Designing an antibody against a Methylobacterium CPCC domain protein

The surface this antibody covers is a short helix and its flanking loops on a cysteine-rich CPCC domain-containing protein from Methylobacterium. It mixes positive and negative charges with nonpolar side chains, including a methionine, a valine and a tryptophan.

Target sequence: MGQNRTSTEGASRKVTFLGRGLGLRSPTKLTLLVCPLCSQRNGDRMAEKGVCEWCAYEPAERDEEPFGTER

The binder is an antibody Fv with these starting chains: VH: QVQLVQSGAEVKKPGASVKVSCKGSGYTFTKQFMHWVRQAPGQRLEWIGEILPKSGKPYYNQKFKGRVTLTVDISASTAYMELSSLRSEDTAVYYCARYYSEGGTYIGLDVWGQGTLVTVSS VL: DVVMTQSPLSLPVTPGEPASISCRSSQSLVESYGSYYFNWYLQKPGQSPQLLIYGVSNRFSGVPDRFSGSGSGTDFTLKISRVEAEDVGVYYCMQGNKDPDTFGQGTKVEIK

In silico complex, binder last:
């Protein structure tokens, strides 16, 4: 039985992008918290869109890894 | 100097489509989101959507989803907004505006095009 | 959508006197990191909107220091310490914290 995981509180898992940055992955979206290219913290709105508001980086699906993945 | 220059006024019949262009100069076109905003006569400004030129990925106000298409031509440094199935209430001035931020600092819609009047009448 | 409500909607002023415009949001605009995506724009007669104040209180390049912004949470204010004839037009608040971007109704500032 699956729970609805639309809440960002505890329902998402941390991810990185080629060993850098920080995102929260849920079944329905990626929240980009820290940009892997420019290292800036994203504002809440653009974080929910999965794009860096500062340098326009948009993570490729292939670069996404569980947090703590060895590179 | 940063400039956004839009295409000229359009007169359309209900049910038609319109495509407005917005050419950017004086900055790195691919680096900044382009926003589209409209203003019906005597009304407040209304956000239509935004597009990231680097990827061509658009984001729409749900109010317009299904009728609006945002695209870019990077080689021409030009953004486009197409609105289909026009109605009389779509009569408005349509603006493009550049979203700007610098060094981790939000600034906002710092440069606007001159506006394009789209009139929808039978 | 976040509703932005401005007061007053019409503001006749005498040149040289102060003016104050209020903007209230239907939801708090507090970010996780304390940033506000809240701006003031001026649309002079026959012109495109122009950015005046960004991030609640920062004057955009070229904006005179008689303009100042303040506020937090749901309540924001634009002040003009001494209104000049060139300041006439419609002032809009805007929030970009929540999707979609939304603008206030506008406050028309006129010389009386």
């Amino acid at each position: 039985m699956g729970q609805n995981r639309t809440s960002t509180e505890g329902a998402s898992r941390k991810v990185t992008f080629l060993g850098r940055g920080l995102g929260l992955r849920s079944p329905t979206k990626l929240t980009l918290l820290v940009c892997p290219l420019c290292s800036q913290r994203n504002g809440d709105r653009m974080a929910e869109k999965g794009v860096c508001e500062w340098c326009a980086y948009e993570p490729a699906e292939r670069d996404e890894e569980p947090f703590g993945t060895e590179r | 100097q940063v400039q956004l220059v839009q295409s000229g006024a359009e007169v359309k019949k209900p049910g038609a489509s319109v495509k407005v262009s917005c050419k950017g100069s004086g900055y790195t076109f691919t680096k900044q989101f382009m926003h589209w905003v409209r203003q019906a006569p005597g009304q407040r400004l209304e956000w239509i959507g935004e597009i990231l030129p680097k990827s061509g990925k658009p984001y729409y106000n749900q109010k317009f989803k299904g009728r609006v298409t945002l695209t870019v031509d990077i080689s021409a440094s030009t953004a486009y907004m197409e609105l289909s199935s026009l109605r009389s209430e779509d009569t408005a001035v349509y603006y493009c505006a550049r979203y700007y931020s610098e060094g981790g600092t939000y600034i906002g819609l710092d440069v606007w095009g001159q506006g394009t009047l789209v009139t929808v009448s039978s | 959508d976040v509703v932005m409500t401005q007061s007053p909607l019409s503001l006749p002023v005498t040149p040289g006197e102060p003016a104050s415009i209020s903007c209230r949001s239907s939801q708090s605009l507090v970010e996780s990191y304390g940033s506000y995506y809240f701006n003031w724009y001026l649309q002079k007669p026959g012109q495109s909107p122009q950015l005046l104040i960004y991030g609640v209180s920062n004057r955009f390049s070229g904006v005179p220091d008689r303009f100042s912004g303040s506020g937090s949470g749901t309540d924001f204010t634009l002040k003009i310490s001494r209104v000049e004839a060139e300041d006439v037009g419609v002032y809009y608040c805007m929030q970009g914290n929540k999707d979609p971007d939304t603008f206030g109704q506008g406050t028309k500032v006129e010389i009386k």

Residues are numbered sequentially along each chain, not by an antibody scheme. All structures and binding effects described here are computed predictions, and none has been measured. Each design is made from and compared with the current lead, which at first is the starting antibody.

1. What happens with G to L at heavy-chain position 104 and Y to N at light-chain position 37? The glycine, in CDR-H3, grazes target Q40 and W54, while the tyrosine, in CDR-L1, rests against target G43 and E53 and hydrogen-bonds to E53. The pair is disfavored by the calculation. No reliable binding arrangement emerges. Asparagine may be too short to replace the tyrosine, or leucine too bulky for its loop.

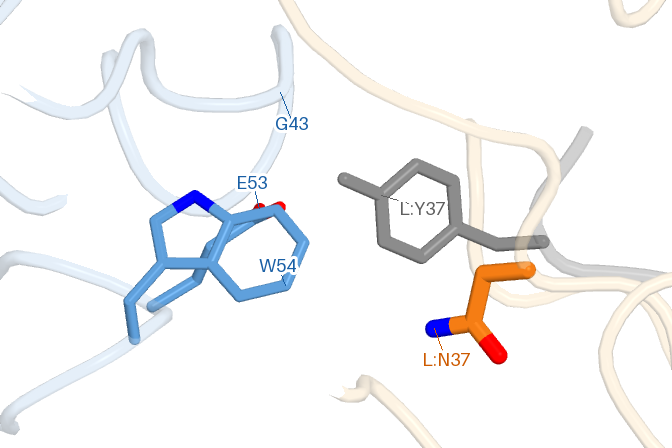
Y to N at light-chain position 37, with the old side chain gray, the new one orange and target G43, E53 and W54 blue. Throughout, dashed lines are the polar contacts of just the one model drawn; the description keeps to bonds found in a majority of the models.

2. How does P to Q at light-chain position 100 fare, given that this CDR-L3 proline has no lasting contact with the target? The calculation disfavors it. The antibody cannot be placed with confidence, and direct contacts offer no explanation. Proline's rigidity may position its neighbors, light-chain D99 and D101, which form salt bridges with target R45.

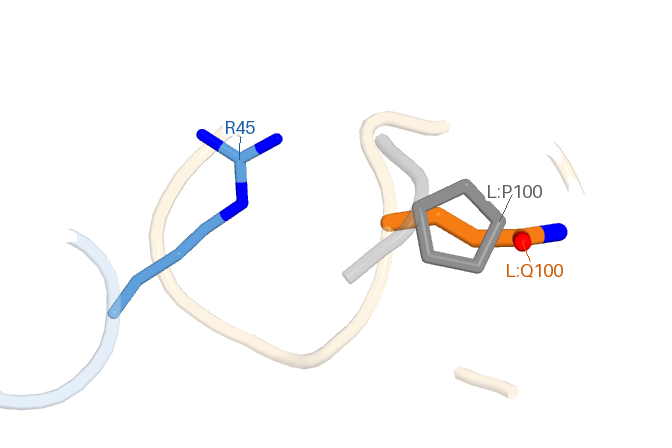
P to Q at light-chain position 100, with target R45.

3. What about G to L at heavy-chain position 104 with T to L at heavy-chain position 105? Both original residues brush target W54, and the glycine also brushes target Q40. This design is disfavored. Its binding geometry is uncertain, but the larger side chains may crowd CDR-H3, or the loop may need glycine's backbone freedom.

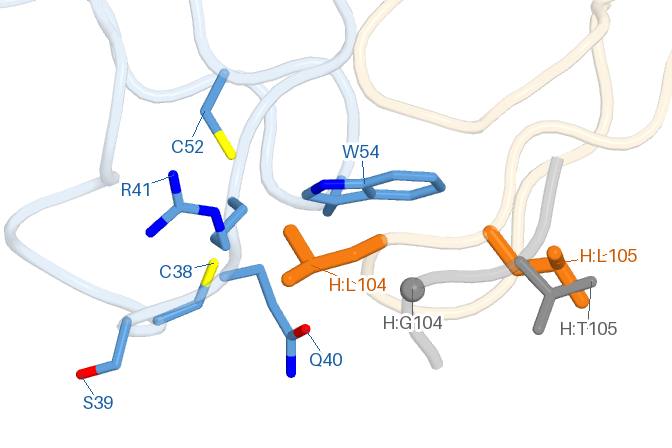
G to L and T to L at heavy-chain positions 104 and 105, laid onto the earlier design's pose near target Q40 and W54.

4. Does Y to F at light-chain position 37 matter? It keeps the ring that lies against target G43 and E53 but removes the hydroxyl that can bond to E53. The mutation is disfavored by the calculation, and no dependable complex results. Since only the hydroxyl differs, its hydrogen bond probably contributes to predicted binding.

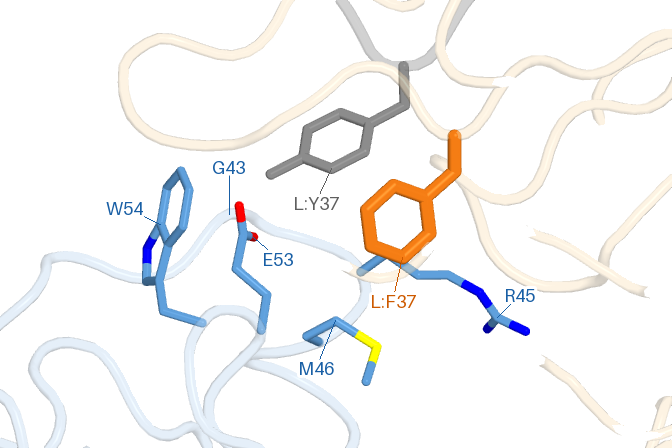
Y to F at light-chain position 37, with target G43, E53 and nearby residues.

5. What follows from Y to A at light-chain position 37 and G to R at light-chain position 96? The tyrosine contacts target G43 and E53, and the CDR-L3 glycine just reaches target R45. The calculation disfavors the combination and leaves its contacts unresolved. Alanine lacks both ring and hydroxyl, and arginine would bring bulk and positive charge near target R45, so either could be responsible.

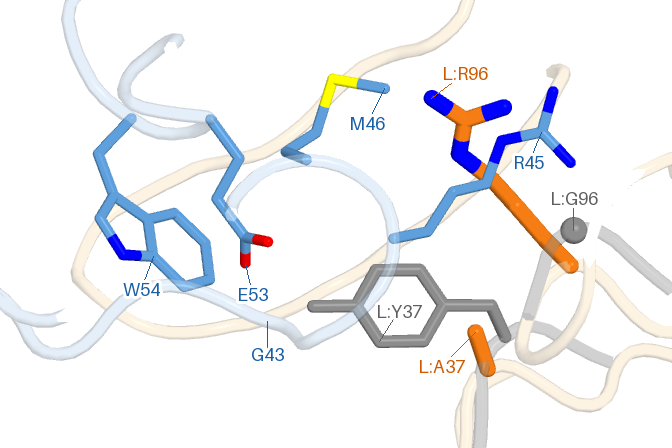
Y to A and G to R at light-chain positions 37 and 96, near target G43, R45 and E53.

6. How do S to D at heavy-chain position 55 and Y to V at light-chain position 33 compare with the current lead? The CDR-H2 serine hydrogen-bonds to target E58, and the CDR-L1 tyrosine lies against and hydrogen-bonds to target R41. Together the mutations are disfavored. With no trustworthy model of the complex, repulsion between the aspartate and target E58 is a plausible cause, as is valine's short reach.

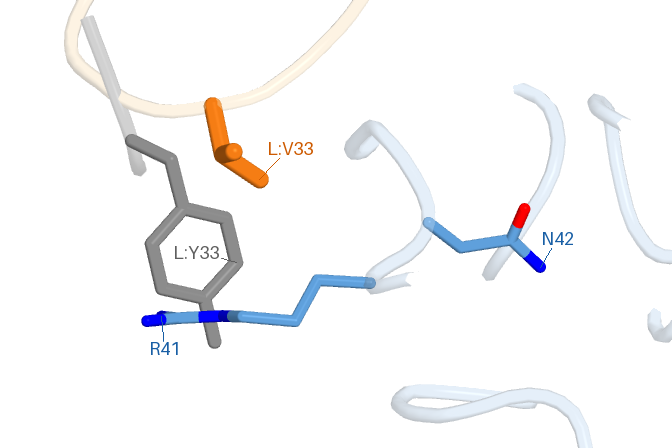
Y to V at light-chain position 33, with target R41 and N42.

7. What comes of E to Q at heavy-chain position 50 and E to G at heavy-chain position 102? The first glutamate, in CDR-H2, forms salt bridges with target R45 and K49, while the second, in CDR-H3, has no stable target contact. This design is favored by the calculation and becomes the current lead. The glutamine only skims target R45 and M46, and the glycine makes no lasting contact, so these contacts do not explain the gain. Removing charge from an already acidic binding site may help, as may a more flexible CDR-H3.

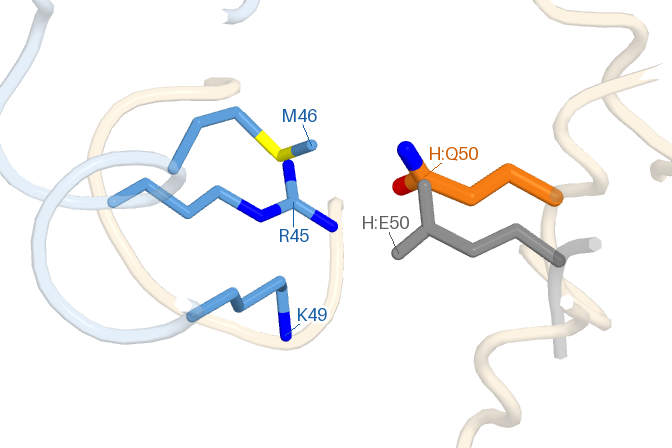
E to Q at heavy-chain position 50, with target R45, M46 and K49.

8. What does D to P at light-chain position 101 do, where the CDR-L3 aspartate forms a salt bridge with target R45? The calculation disfavors it. Proline sits against R45 but cannot pair with its charge. Heavy-chain Q50 gains a hydrogen bond to that arginine, and light-chain E31 and Y37 settle against target G43. However, hydrogen bonds disappear between heavy-chain Y99 and target E53 and between light-chain S32 and target D44. The losses apparently outweigh the gains.

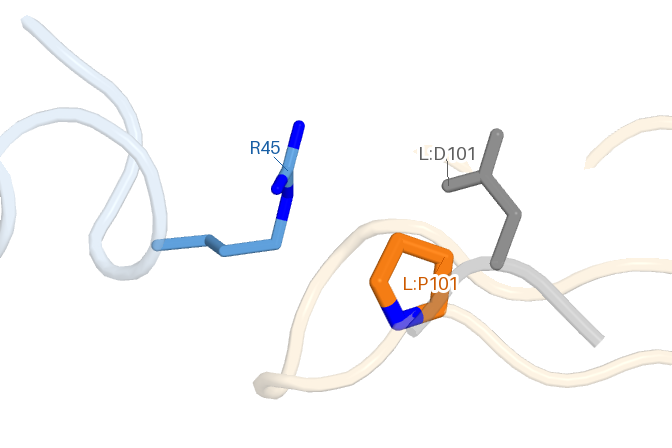
D to P at light-chain position 101, with target R45.

9. What is the effect of Y to H at light-chain position 33 with Y to M at light-chain position 37? In the current lead, the first tyrosine leans on target R41, and the second touches and hydrogen-bonds to target E53. The pair is strongly disfavored by the calculation. No clear binding mode is found. Methionine cannot donate the bond to E53, a likely cost, though the histidine's share is unknown.

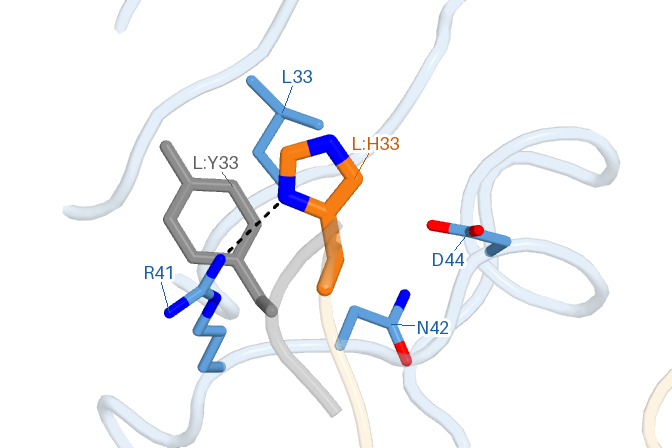
Y to H at light-chain position 33, near target R41, N42 and D44.

10. What if G to L at heavy-chain position 104 accompanies E to K at light-chain position 31? The glycine grazes target Q40 and W54. The CDR-L1 glutamate sits against target D44 and hydrogen-bonds to its backbone, although both are negative. The calculation strongly disfavors this design and cannot position it reliably. Lysine might seem a natural partner for D44, but its effect cannot be separated from that of the leucine, which also appears in designs 1 and 3.

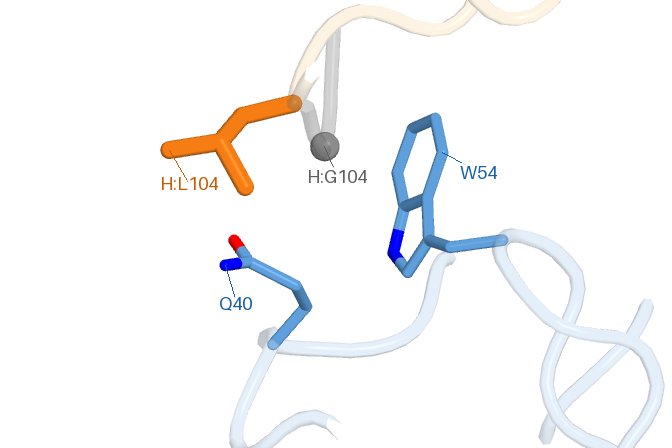
G to L at heavy-chain position 104, laid onto the earlier design's pose with target Q40 and W54.

11. How does the antibody respond to Y to N at light-chain position 33 and N to L at light-chain position 97? The tyrosine rests on target R41, and the CDR-L3 asparagine lightly touches target R45. The design is favored by the calculation, and both mutations enter the current lead. Light-chain N33 brushes target R41, N42, G43 and W54, while L97 stays marginal at target R45. Heavy-chain Q50 and S55 gain hydrogen bonds to target K49 and E58, respectively, and light-chain E31 meets target G43, though light-chain S32 loses its backbone bond to target D44. The benefit may come from a resettling of the whole interface.

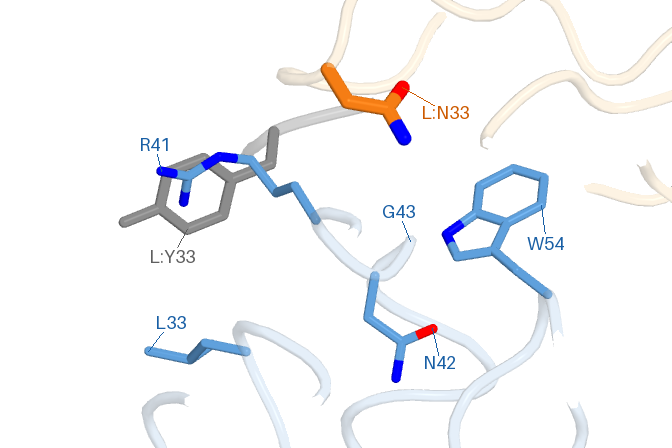
Y to N at light-chain position 33, near target R41, N42, G43 and W54.

12. Where do G to N at heavy-chain position 103 and T to V at heavy-chain position 105 take the design? These CDR-H3 residues graze target Q40 and W54, respectively. The calculation is essentially indifferent, and the current lead stays. The new side chains make the same faint contacts, suggesting that they add little at this edge.

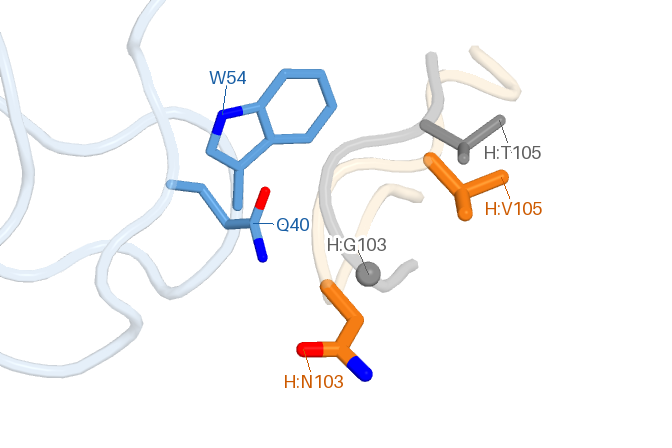
G to N and T to V at heavy-chain positions 103 and 105, with target Q40 and W54.

13. What results from Y to R at light-chain position 37 and D to R at light-chain position 101? The tyrosine hydrogen-bonds to target E53, and the aspartate pairs with target R45. This combination is heavily disfavored by the calculation, with no credible bound structure. Arginine could in principle pair with E53, but at light-chain position 101 it probably turns attraction to R45 into repulsion.

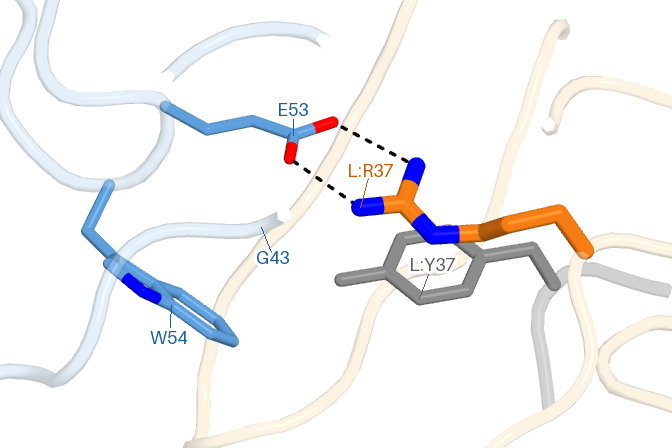
Y to R at light-chain position 37, with target G43, E53 and W54.

14. How about H to D at heavy-chain position 35 with Q to W at heavy-chain position 50? The CDR-H1 histidine just reaches target R45, and the glutamine hydrogen-bonds to target K49. The calculation disfavors them by a wide margin. The aspartate finds no steady partner on the target, while tryptophan presses against target M46 and K49 without the hydrogen bond. An unpaired charge or an oversized ring may be the cost.

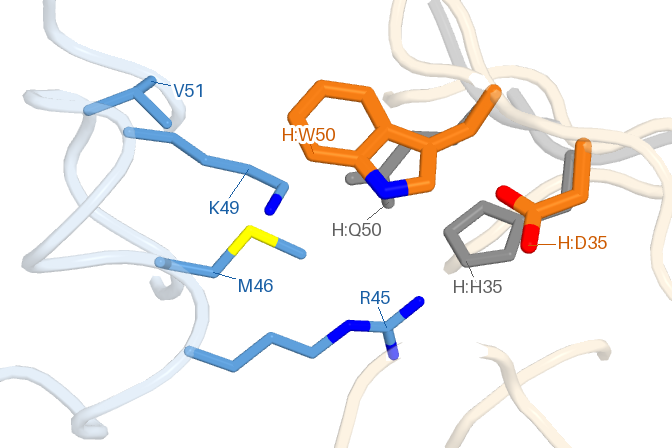
H to D and Q to W at heavy-chain positions 35 and 50, with target R45, M46, K49 and V51.

15. What does shortening a side chain do, with E to D at light-chain position 31? The glutamate lies against target G43 and D44, bonding to the backbone of D44 while near its negative charge. The mutation is favored by the calculation and joins the current lead. Aspartate keeps these contacts, and light-chain S32 regains its backbone bond to target D44, although heavy-chain Y106 loses its packing against target W54. The shorter acid may let CDR-L1 fit more closely.

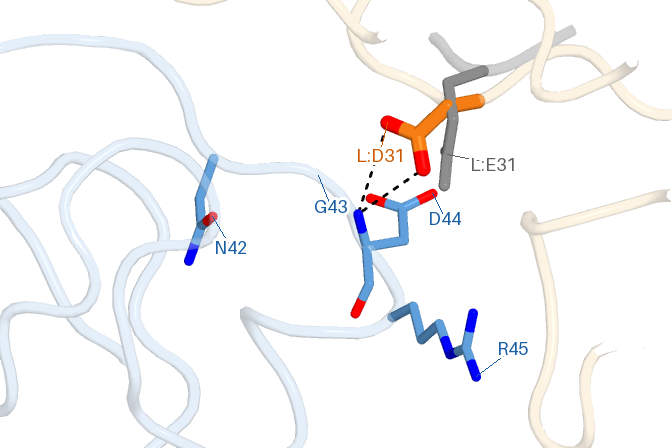
E to D at light-chain position 31, with target N42, G43, D44 and R45.

16. Does Y to S at heavy-chain position 100 make a difference, when this CDR-H3 tyrosine has no persistent target contact? The calculation favors it, making this design the current lead. Serine has no persistent contact either, so the gain is unexplained. An indirect effect on loop shape is possible.

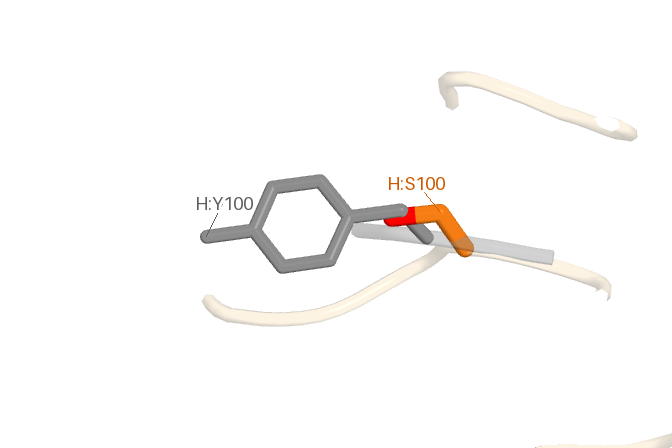
Y to S at heavy-chain position 100.

17. What does D to E at light-chain position 31 do in this setting? The aspartate now rests against target D44, like charges still close. The reversal is disfavored by the calculation, so aspartate stays. Glutamate contacts target G43 and D44 and bonds to the backbone of D44, but light-chain S32 loses its backbone and side-chain bonds to that residue. As in design 15, the shorter acid seems to position its neighbor better.

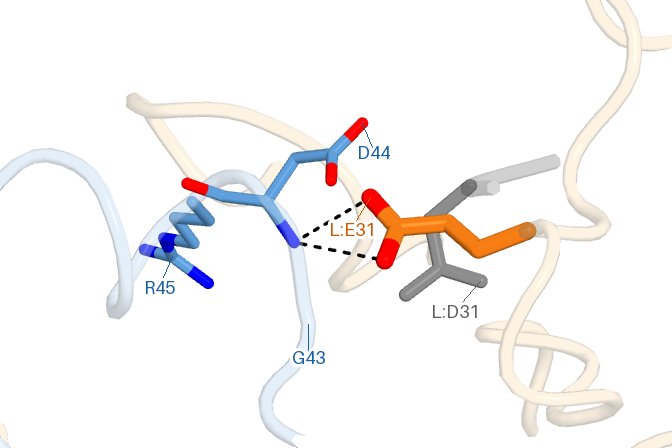
D to E at light-chain position 31, with target G43, D44 and R45.

Design 16 is the best overall. It is strongly favored by the calculation over the starting antibody, and its predicted interface is moderately confident. Its heavy chain carries E to Q at position 50, Y to S at position 100 and E to G at position 102. Its light chain carries E to D at position 31, Y to N at position 33 and N to L at position 97.

Final sequences: VH: QVQLVQSGAEVKKPGASVKVSCKGSGYTFTKQFMHWVRQAPGQRLEWIGQILPKSGKPYYNQKFKGRVTLTVDISASTAYMELSSLRSEDTAVYYCARYSSGGGTYIGLDVWGQGTLVTVSS VL: DVVMTQSPLSLPVTPGEPASISCRSSQSLVDSNGSYYFNWYLQKPGQSPQLLIYGVSNRFSGVPDRFSGSGSGTDFTLKISRVEAEDVGVYYCMQGLKDPDTFGQGTKVEIK

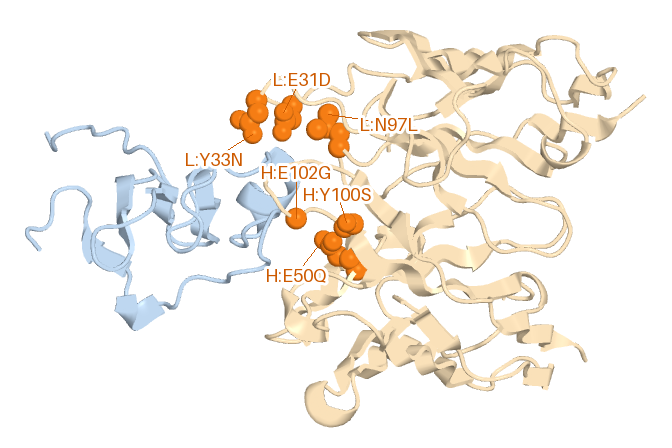
The whole final complex, with the target pale blue, the binder pale orange and side chains that differ from the start as orange spheres.

What, then, does this target want from a binder? The predictions favor acids at light-chain positions 99 and 101 facing target R45, with the first also reaching target K49. They favor tyrosine at light-chain position 37, hydroxyl included, for target E53, and the short light-chain D31 beside S32 for target D44. In the final model, heavy-chain F33, L52 and P53 cover the nonpolar patch around target M46, V51 and A56, and heavy-chain S101 meets target W54. Heavy-chain S55, Y59 and Y99 hydrogen-bond to target E58, the K49 backbone and E53, respectively.

Neutral amides are favored at heavy-chain position 50 and light-chain position 33, though each arrives with a second mutation, while serine is favored over tyrosine at heavy-chain position 100 on its own. The predictions argue against replacing light-chain Y37, P100 or D101. Less certainly, since these appear only in paired mutations, they also argue against leucine at heavy-chain position 104, tryptophan at heavy-chain position 50, an acid facing target E58 and positive charge near target R45.